Target, a YtkA-like domain-containing protein from Pseudomonadota: MTAIHLMPRAGLACLALALFFTNAYAAATDYRFELVEPEIAEGPEAIVAVRLIDERTKEPPVSGAIIFATRLDMAPEGMEAMTTAVEAMPSTEPGVYRFRTDLGMEGGWRFKLAAKLQREAETVQGELLLKAIP

Starting minibinder: MSKEEIKKYRKYIIKLARFIVREGKKAVEVLGSEELEEELKELKKLYKKLEKPGLSEEDFNKIDEEFMKASDKLNEKIMELA

Folding the sequences together gives this model.
Amino acid sequence: MTAIHLMPRAGLACLALALFFTNAYAAATDYRFELVEPEIAEGPEAIVAVRLIDERTKEPPVSGAIIFATRLDMAPEGMEAMTTAVEAMPSTEPGVYRFRTDLGMEGGWRFKLAAKLQREAETVQGELLLKAIP
Amino acid sequence: MSKEEIKKYRKYIIKLARFIVREGKKAVEVLGSEELEEELKELKKLYKKLEKPGLSEEDFNKIDEEFMKASDKLNEKIMELA
């Protein structure tokens, strides 16, 4: 059976759906990531921690997310190819997700991550800027 | 760089590559995309090449460059599908 997208099959309704898609595309997700600490001492055992925030309730930070993709690189310094390992750690605080990293150079680092919430169909993405300091 | 430092650096690069493959497998498992599986297969192939003993510096660096490009491509597609 061909995967027919029923929504595109209506002519004038497709135009209305296209406008609705544009508005829905601009709609914020209900969740976001934020850094616990935006400035972290450089080093081979740097700890990067993020909170997952439900924008509807704000508190407490959301636990139980499965972080399934991460990337930490020096794109803010124009060195996007400079990447390092990001190893998840056991969390001591619900809604806080901690990672052991190697921040081997001082400067700006970009932390990209994606998570799946077990209670939601959608994934949540984050792109956070942190600074490795001396 | 001394020969010993080059050796340590190459071991670090291989360790990083193994980690990147492991994380890619997790993401592909969560997303279940056939396209991502093909990208991951290529990444694994390049990782195995990096692990081979006796690579010249030139060959190692070339394979590492290919690995990093494949890794970037996989990450971009993961974030698109996420």

All structures and outcomes here are computed, with each verdict resting on a predicted interface's score rather than an experiment.

## Variant 1: position 79

The mutation p.Met79Phe, in binder helix 3, comes out far ahead in the prediction. The starting design cannot be placed reliably on the target, whereas Phe79 settles against target strand residues Ala69, Thr70, Lys112, Leu113 and Ala114, and its backbone hydrogen bonds to target Gln125. A rigid aromatic ring probably fills this site better than flexible methionine. This variant becomes the parent sequence.

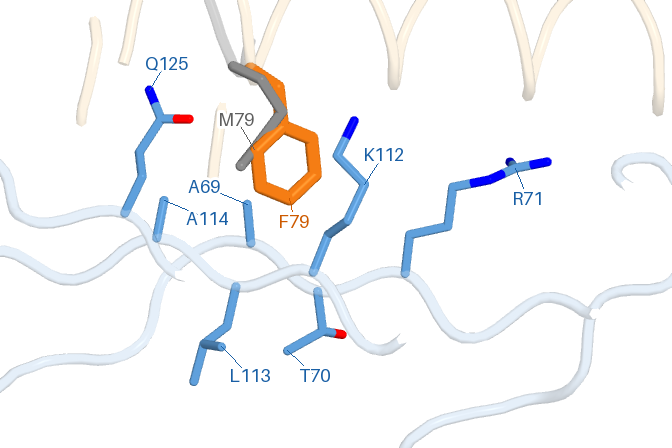
Close-up of p.Met79Phe with target Ala69 to Arg71, Lys112 to Ala114 and Gln125, showing the old side chain in gray, the new in orange and target residues in blue. Throughout, dashed lines are the polar contacts of just the one model drawn; the text counts only contacts that most of the models share.

## Variant 2: position 30

In helix 1, p.Val30Ile leaves predicted affinity about the same. Both side chains rest on target Phe68, and the larger isoleucine also reaches target Lys116. The added contact brings no evident benefit, so Val30 stays.

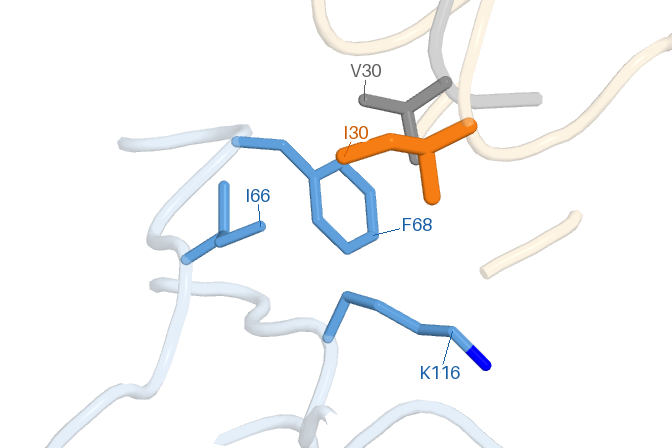
The p.Val30Ile site with target Ile66, Phe68 and Lys116.

## Variant 3: position 27

The helix 1 mutation p.Ala27Gly is expected to enhance affinity. Ala27 lies against target Phe68, while glycine makes a backbone-to-backbone hydrogen bond with that strand residue. Binder Ile78 also gains contact with it, although binder Phe19 and Asn75 lose their packing with target Ala85 and Arg71, respectively. Glycine usually costs helix stability, but removing the methyl group may let this helix approach the strand more closely. Gly27 is carried forward.

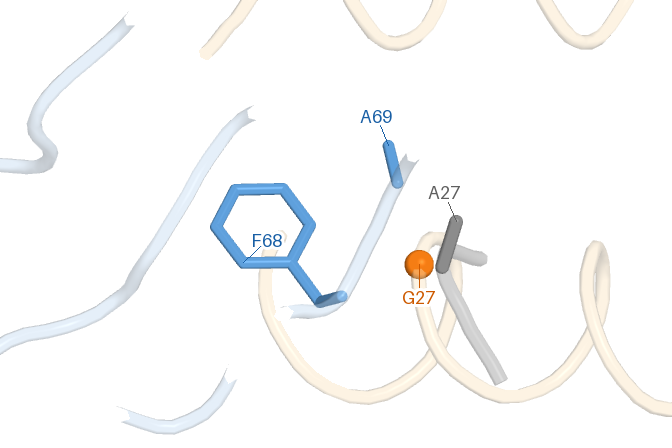
The p.Ala27Gly site with target Phe68 and Ala69.

## Variant 4: positions 75 and 82

Together, p.Asn75Tyr in helix 3 and p.Ala82Leu at the C-terminus come out far behind in the prediction. In the parent sequence, Asn75 hydrogen bonds to the backbone of target Thr70, and Ala82 fits against target Phe68 and Gln125. With both enlarged, no dependable binding arrangement emerges. Crowding is plausible, but the pair does not show which mutation is responsible. Neither is kept.

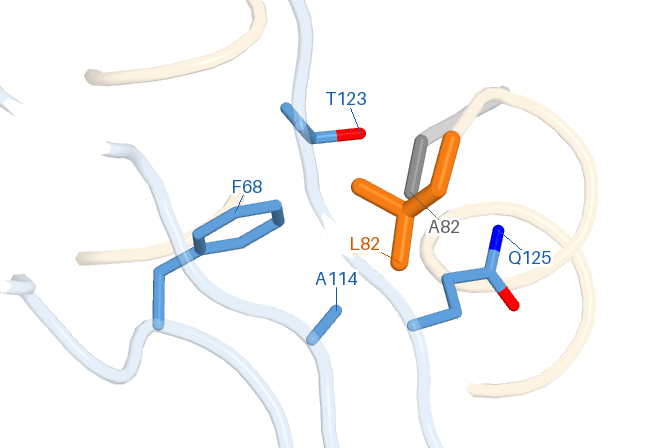
The p.Ala82Leu site, with the variant laid onto the parent's pose beside target Phe68, Ala114, Thr123 and Gln125.

## Variant 5: position 75

Predicted affinity is lower with p.Asn75Gln. The longer amide preserves the hydrogen bond to the backbone of target Thr70 and adds packing and a hydrogen bond with target Arg71. Binder Leu16 and Phe19 also gain contact with target Ala85. These apparent gains do not explain the decline, and the parent sequence keeps Asn75.

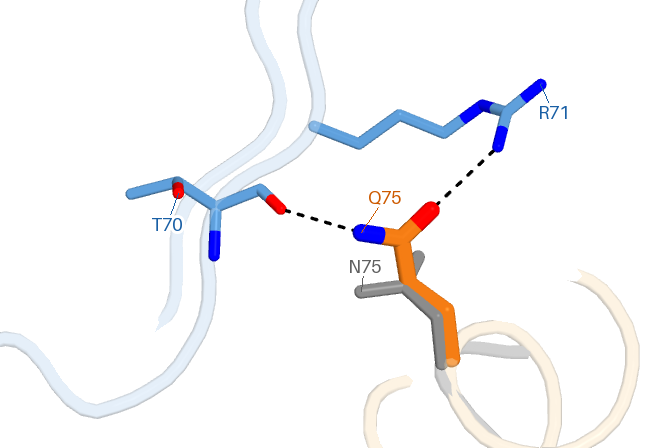
The p.Asn75Gln site with target Thr70 and Arg71.

## Variant 6: position 31

By the score, p.Leu31Ile in helix 1 is about level with the parent sequence. Either isomer supplies a hydrophobic surface to target Phe68, suggesting that the branching matters little. Binder Val30 loses a contact it has with target Lys116 in the current parent, at no clear cost. Leu31 is retained.

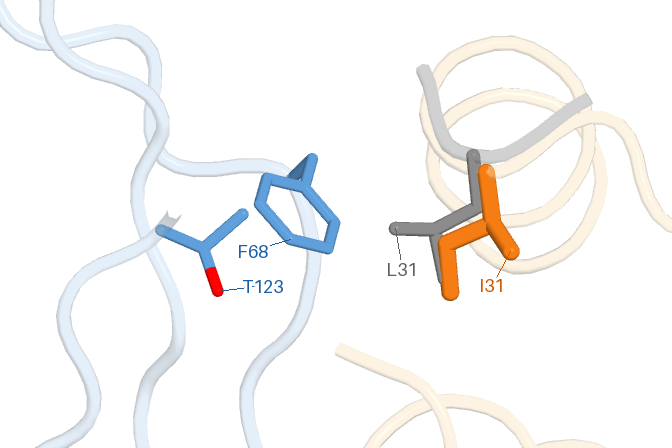
The p.Leu31Ile site with target Phe68 and Thr123.

## Variant 7: position 82

The mutation p.Ala82Asn, in the binder's terminal loop, is expected to reduce affinity sharply. Alanine tucks its methyl group against target Phe68 and Gln125, but the asparagine variant has no reliable placement. Both polar asparagine and, in variant 4, nonpolar leucine accompany this result, which suggests a size limit, although leucine came with a second mutation. Ala82 stays.

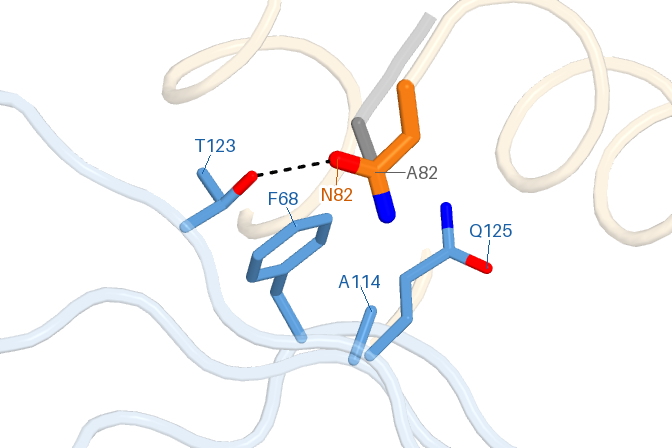
The p.Ala82Asn site with target Phe68, Ala114, Thr123 and Gln125.

## Variant 8: position 79

With p.Phe79Gly, the design is far inferior by the score. The ring's packing across target Ala69, Thr70 and Lys112 to Ala114 disappears, and the binder adopts a different pose in which Gly79 only grazes target Phe21. The ring therefore appears to anchor the binder at its site, and Phe79 is retained.

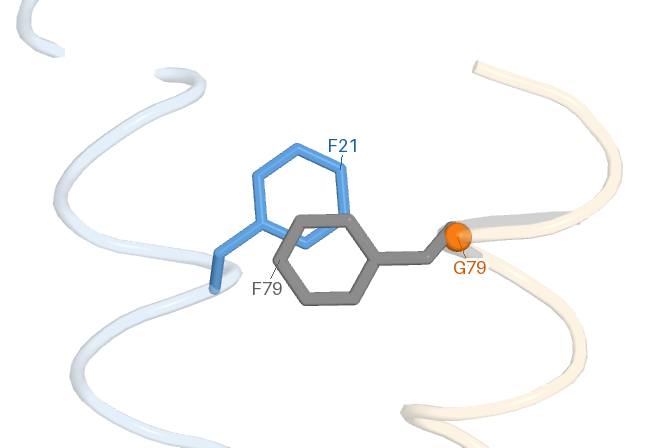
The p.Phe79Gly site near target Phe21, with the old binder laid onto the new pose.

## Variant 9: positions 16 and 20

The helix 1 pair p.Leu16Gln and p.Ile20Phe gives higher predicted affinity. Leu16 only brushes target Ala85, and Ile20 has no consistent partner. Now Gln16 packs against target Ala85 and hydrogen bonds to its backbone, while Phe20 covers target Thr84 and Ala85. Binder Tyr12 gains packing and a hydrogen bond with target Asp102, and binder Phe19 returns to target Ala85.

An amide for exposed backbone and a ring over small side chains plausibly suit this target loop, but neither mutation can be credited alone. Both enter the parent sequence.

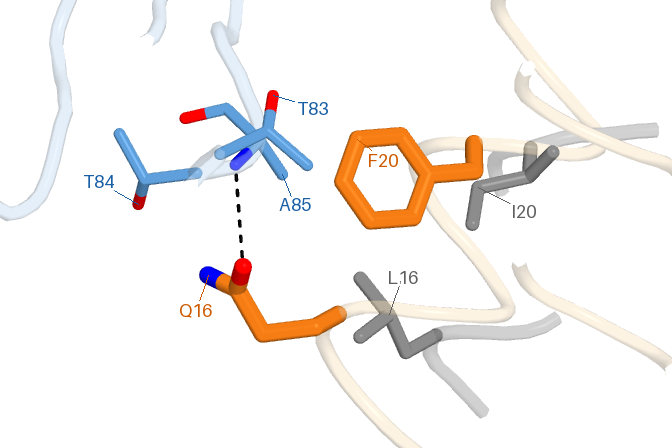
The p.Leu16Gln and p.Ile20Phe sites with target Thr83, Thr84 and Ala85.

## Variant 10: position 16

Against the new parent sequence, p.Gln16Arg comes out behind in the prediction. Arginine gives up glutamine's hydrogen bond and packing at target Ala85 without finding another lasting contact. Binder Tyr12 also stops packing against target Asp102, and binder Glu23 loses its hydrogen bond to the backbone of target Ala69. The shorter, neutral amide seems better matched to the loop, so Gln16 stays.

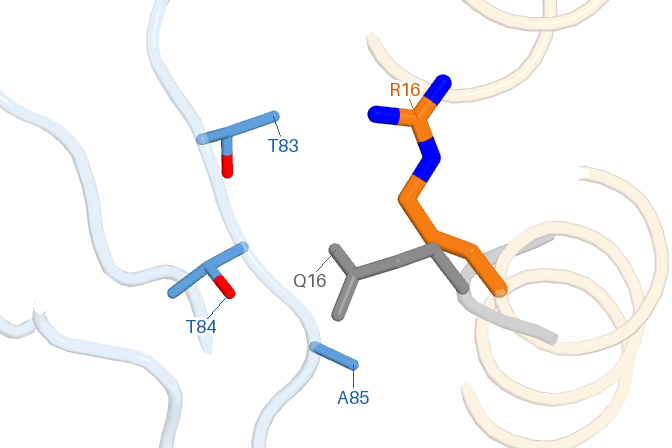
The p.Gln16Arg site with target Thr83, Thr84 and Ala85.

## Variant 11: position 12

In helix 1, p.Tyr12Arg is expected to reduce affinity. Tyrosine lies against target Asp102 and hydrogen bonds to it, whereas arginine makes no persistent contact despite its complementary charge. Binder Gln16 lets go of target Ala85, and binder Glu23 loses its bond to the backbone of target Ala69, though binder Phe19 gains target Val86. Tyr12 may help seat this stretch of helix, and it is kept.

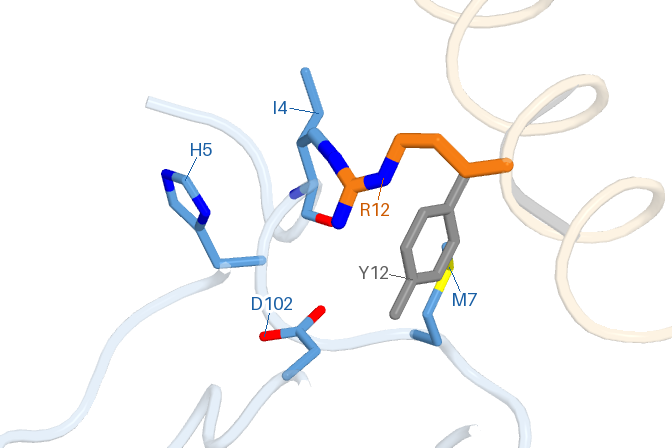
The p.Tyr12Arg site with target Ile4, His5, Met7 and Asp102, the old binder laid onto the new pose.

## Variant 12: positions 23 and 72

Combining p.Glu23Gln in helix 1 with p.Asp72Glu in helix 3 makes little difference to predicted affinity. Glu23 hydrogen bonds to the target backbone at Ala69 and Thr70 and to the Thr70 side chain. Gln23 bonds instead to the backbone of target Phe68, still resting on Ala69. Glu72 preserves the salt bridge to target Arg71 and adds packing there.

Elsewhere, binder Arg22 gains a salt bridge to target Glu87, while binder Tyr12 and Asn75 lose some packing. Gains and losses may offset each other, and neither mutation is adopted.

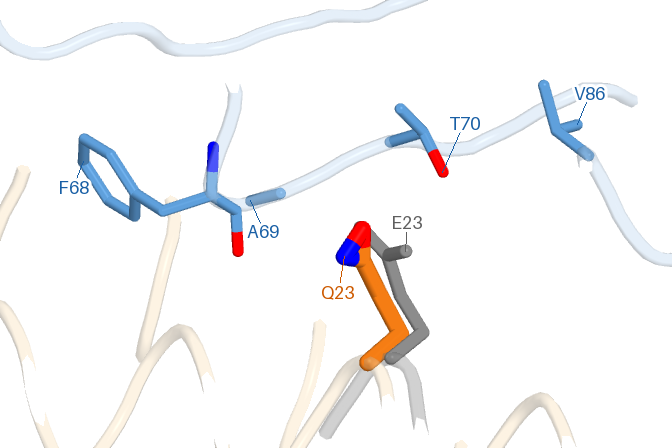
The p.Glu23Gln site with target Phe68, Ala69, Thr70 and Val86.

## Variant 13: positions 20 and 79

The variant carrying p.Phe20Tyr and p.Phe79Tyr is inferior by the score. Tyr20 keeps its packing and adds hydrogen bonds to target Thr83 and the backbone of Thr84 and Ala85. Tyr79 bonds to the target backbone at Ala69, Lys112 and Leu113, but loses the parent ring's contact with target Thr70 and Arg71. Binder Phe19, Asn75 and Ala82 also lose packing.

The new bonds may not repay the cost of stripping water from the hydroxyls and loosening the fit. Either mutation could be responsible, and both phenylalanines remain.

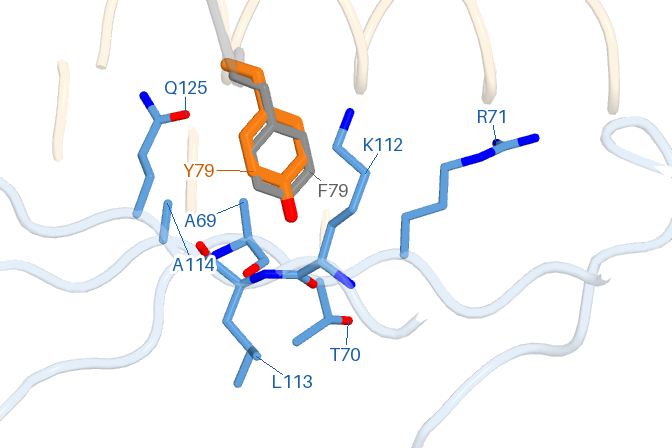
The p.Phe79Tyr site with target Ala69 to Arg71, Lys112 to Ala114 and Gln125.

## Variant 14: position 72

On its own, p.Asp72Glu roughly ties with the parent sequence in the prediction. Both acids form a salt bridge with target Arg71, and glutamate also packs against it as binder Asn75 ceases to. Binder Glu23 trades its bond to the backbone of target Ala69 for packing with target Thr70. The charge pair seems to tolerate either length, and Asp72 stays.

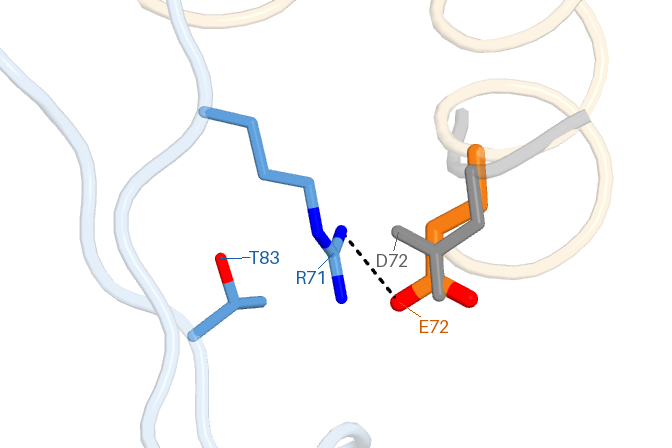
The p.Asp72Glu site with target Arg71 and Thr83.

## Variant 15: position 79

Predicted affinity is much lower with p.Phe79Thr. Phenylalanine spans target Ala69 to Arg71 and Lys112 to Ala114, but with threonine the binder cannot be positioned with confidence. A small, branched, polar side chain probably cannot fill that space, consistent with the preference for the ring over glycine and methionine. The parent sequence keeps Phe79.

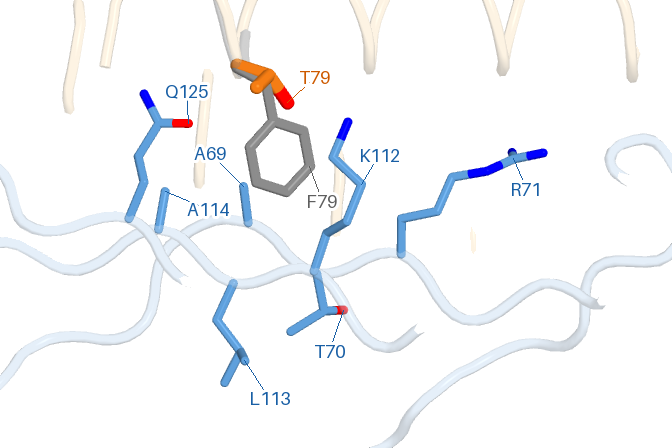
The p.Phe79Thr variant laid onto the parent's pose, with target Ala69 to Arg71, Lys112 to Ala114 and Gln125.

## Variant 16: positions 19 and 31

The helix 1 mutations p.Phe19Gly and p.Leu31Tyr together are expected to leave affinity essentially unchanged. Phe19 lies against target Ala85 and Glu87, whereas glycine scarcely reaches Ala85. Tyr31 maintains leucine's contact with target Phe68.

Binder Phe20 gains target Thr83, binder Glu23 exchanges its bond to the backbone of target Ala69 for contacts with target Val86, and binder Gln16 loses its packing. The Phe19 ring may be dispensable, or these shifts and Tyr31 may compensate. Neither mutation is carried forward.

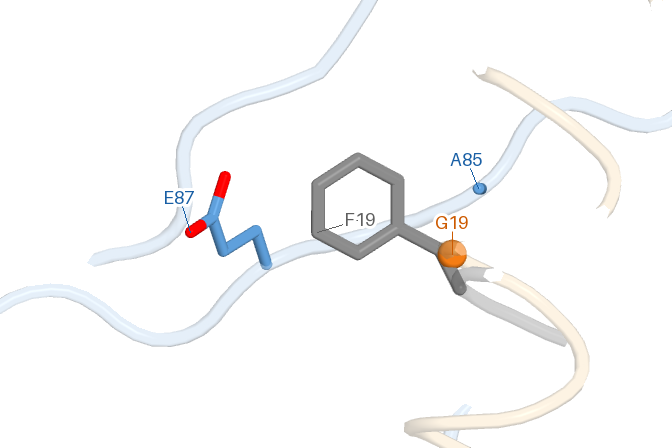
The p.Phe19Gly site with target Ala85 and Glu87.

## Variant 17: position 23

Taken alone, p.Glu23Gln is comparable to the parent sequence by the score. The amide keeps the hydrogen bonds to target Thr70 and packs against Ala69 and Thr70, while the bond to the Ala69 backbone disappears. A negative charge thus seems unnecessary here. Binder Gly27 also loses its hydrogen bond to target Phe68, hinting that glycine's advantage may owe more to its size than to that bond. Glu23 is retained.

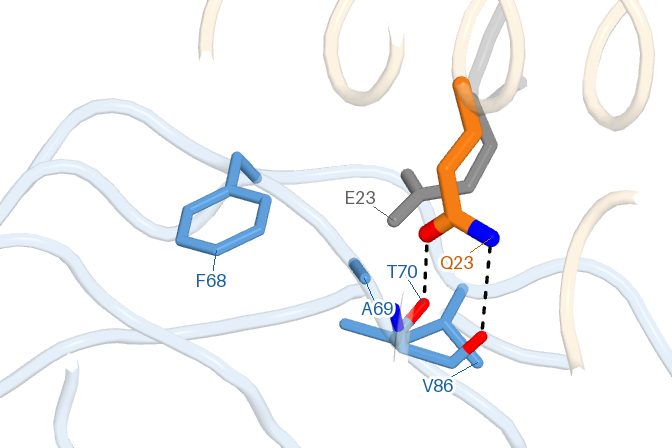
The single mutation p.Glu23Gln with target Phe68, Ala69, Thr70 and Val86.

## Overall design and target preferences

The best design is variant 9, which carries p.Leu16Gln, p.Ile20Phe, p.Ala27Gly and p.Met79Phe. It comes out far ahead of the start in the prediction and has a confidently modelled interface.

Final sequence: MSKEEIKKYRKYIIKQARFFVREGKKGVEVLGSEELEEELKELKKLYKKLEKPGLSEEDFNKIDEEFMKASDKLNEKIFELA

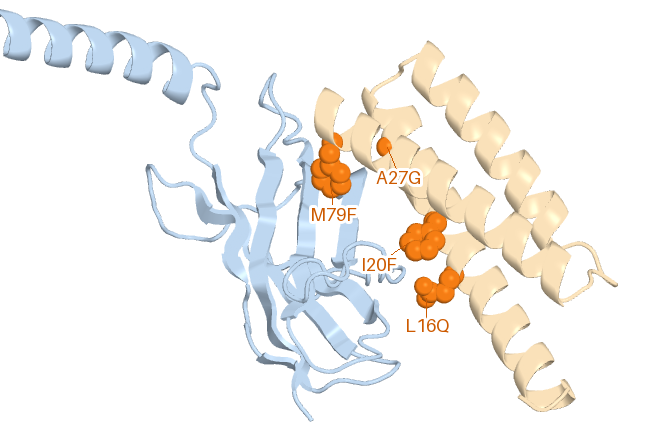
The whole final complex, with the target pale blue, the binder pale orange and side chains that differ from the start as orange spheres.

The predictions most strongly favor phenylalanine at binder position 79, lying across the target strands around Ala69 and Ala114. Around target Phe68 they favor small residues, glycine at binder position 27 and alanine at 82, alongside hydrophobic contacts from binder Val30, Leu31 and Ile78. Along the target loops, they favor binder Gln16 and Phe20 together at target Thr84 and Ala85, with binder Tyr12 at target Asp102. There is more freedom at binder position 23, where glutamate or glutamine can hydrogen bond to target Thr70, and at 72, where either acid pairs with target Arg71.

The predictions argue against methionine, glycine or threonine at binder position 79, asparagine at 82, glutamine at 75, and arginine at 12 or 16. Binder Tyr75 with Leu82, and Tyr20 with Tyr79, are disfavored as pairs, with their individual effects unresolved. Extra hydrogen bonds do not reliably raise predicted affinity on this target, so preserving the aromatic anchor and the close fit around target Phe68 comes first.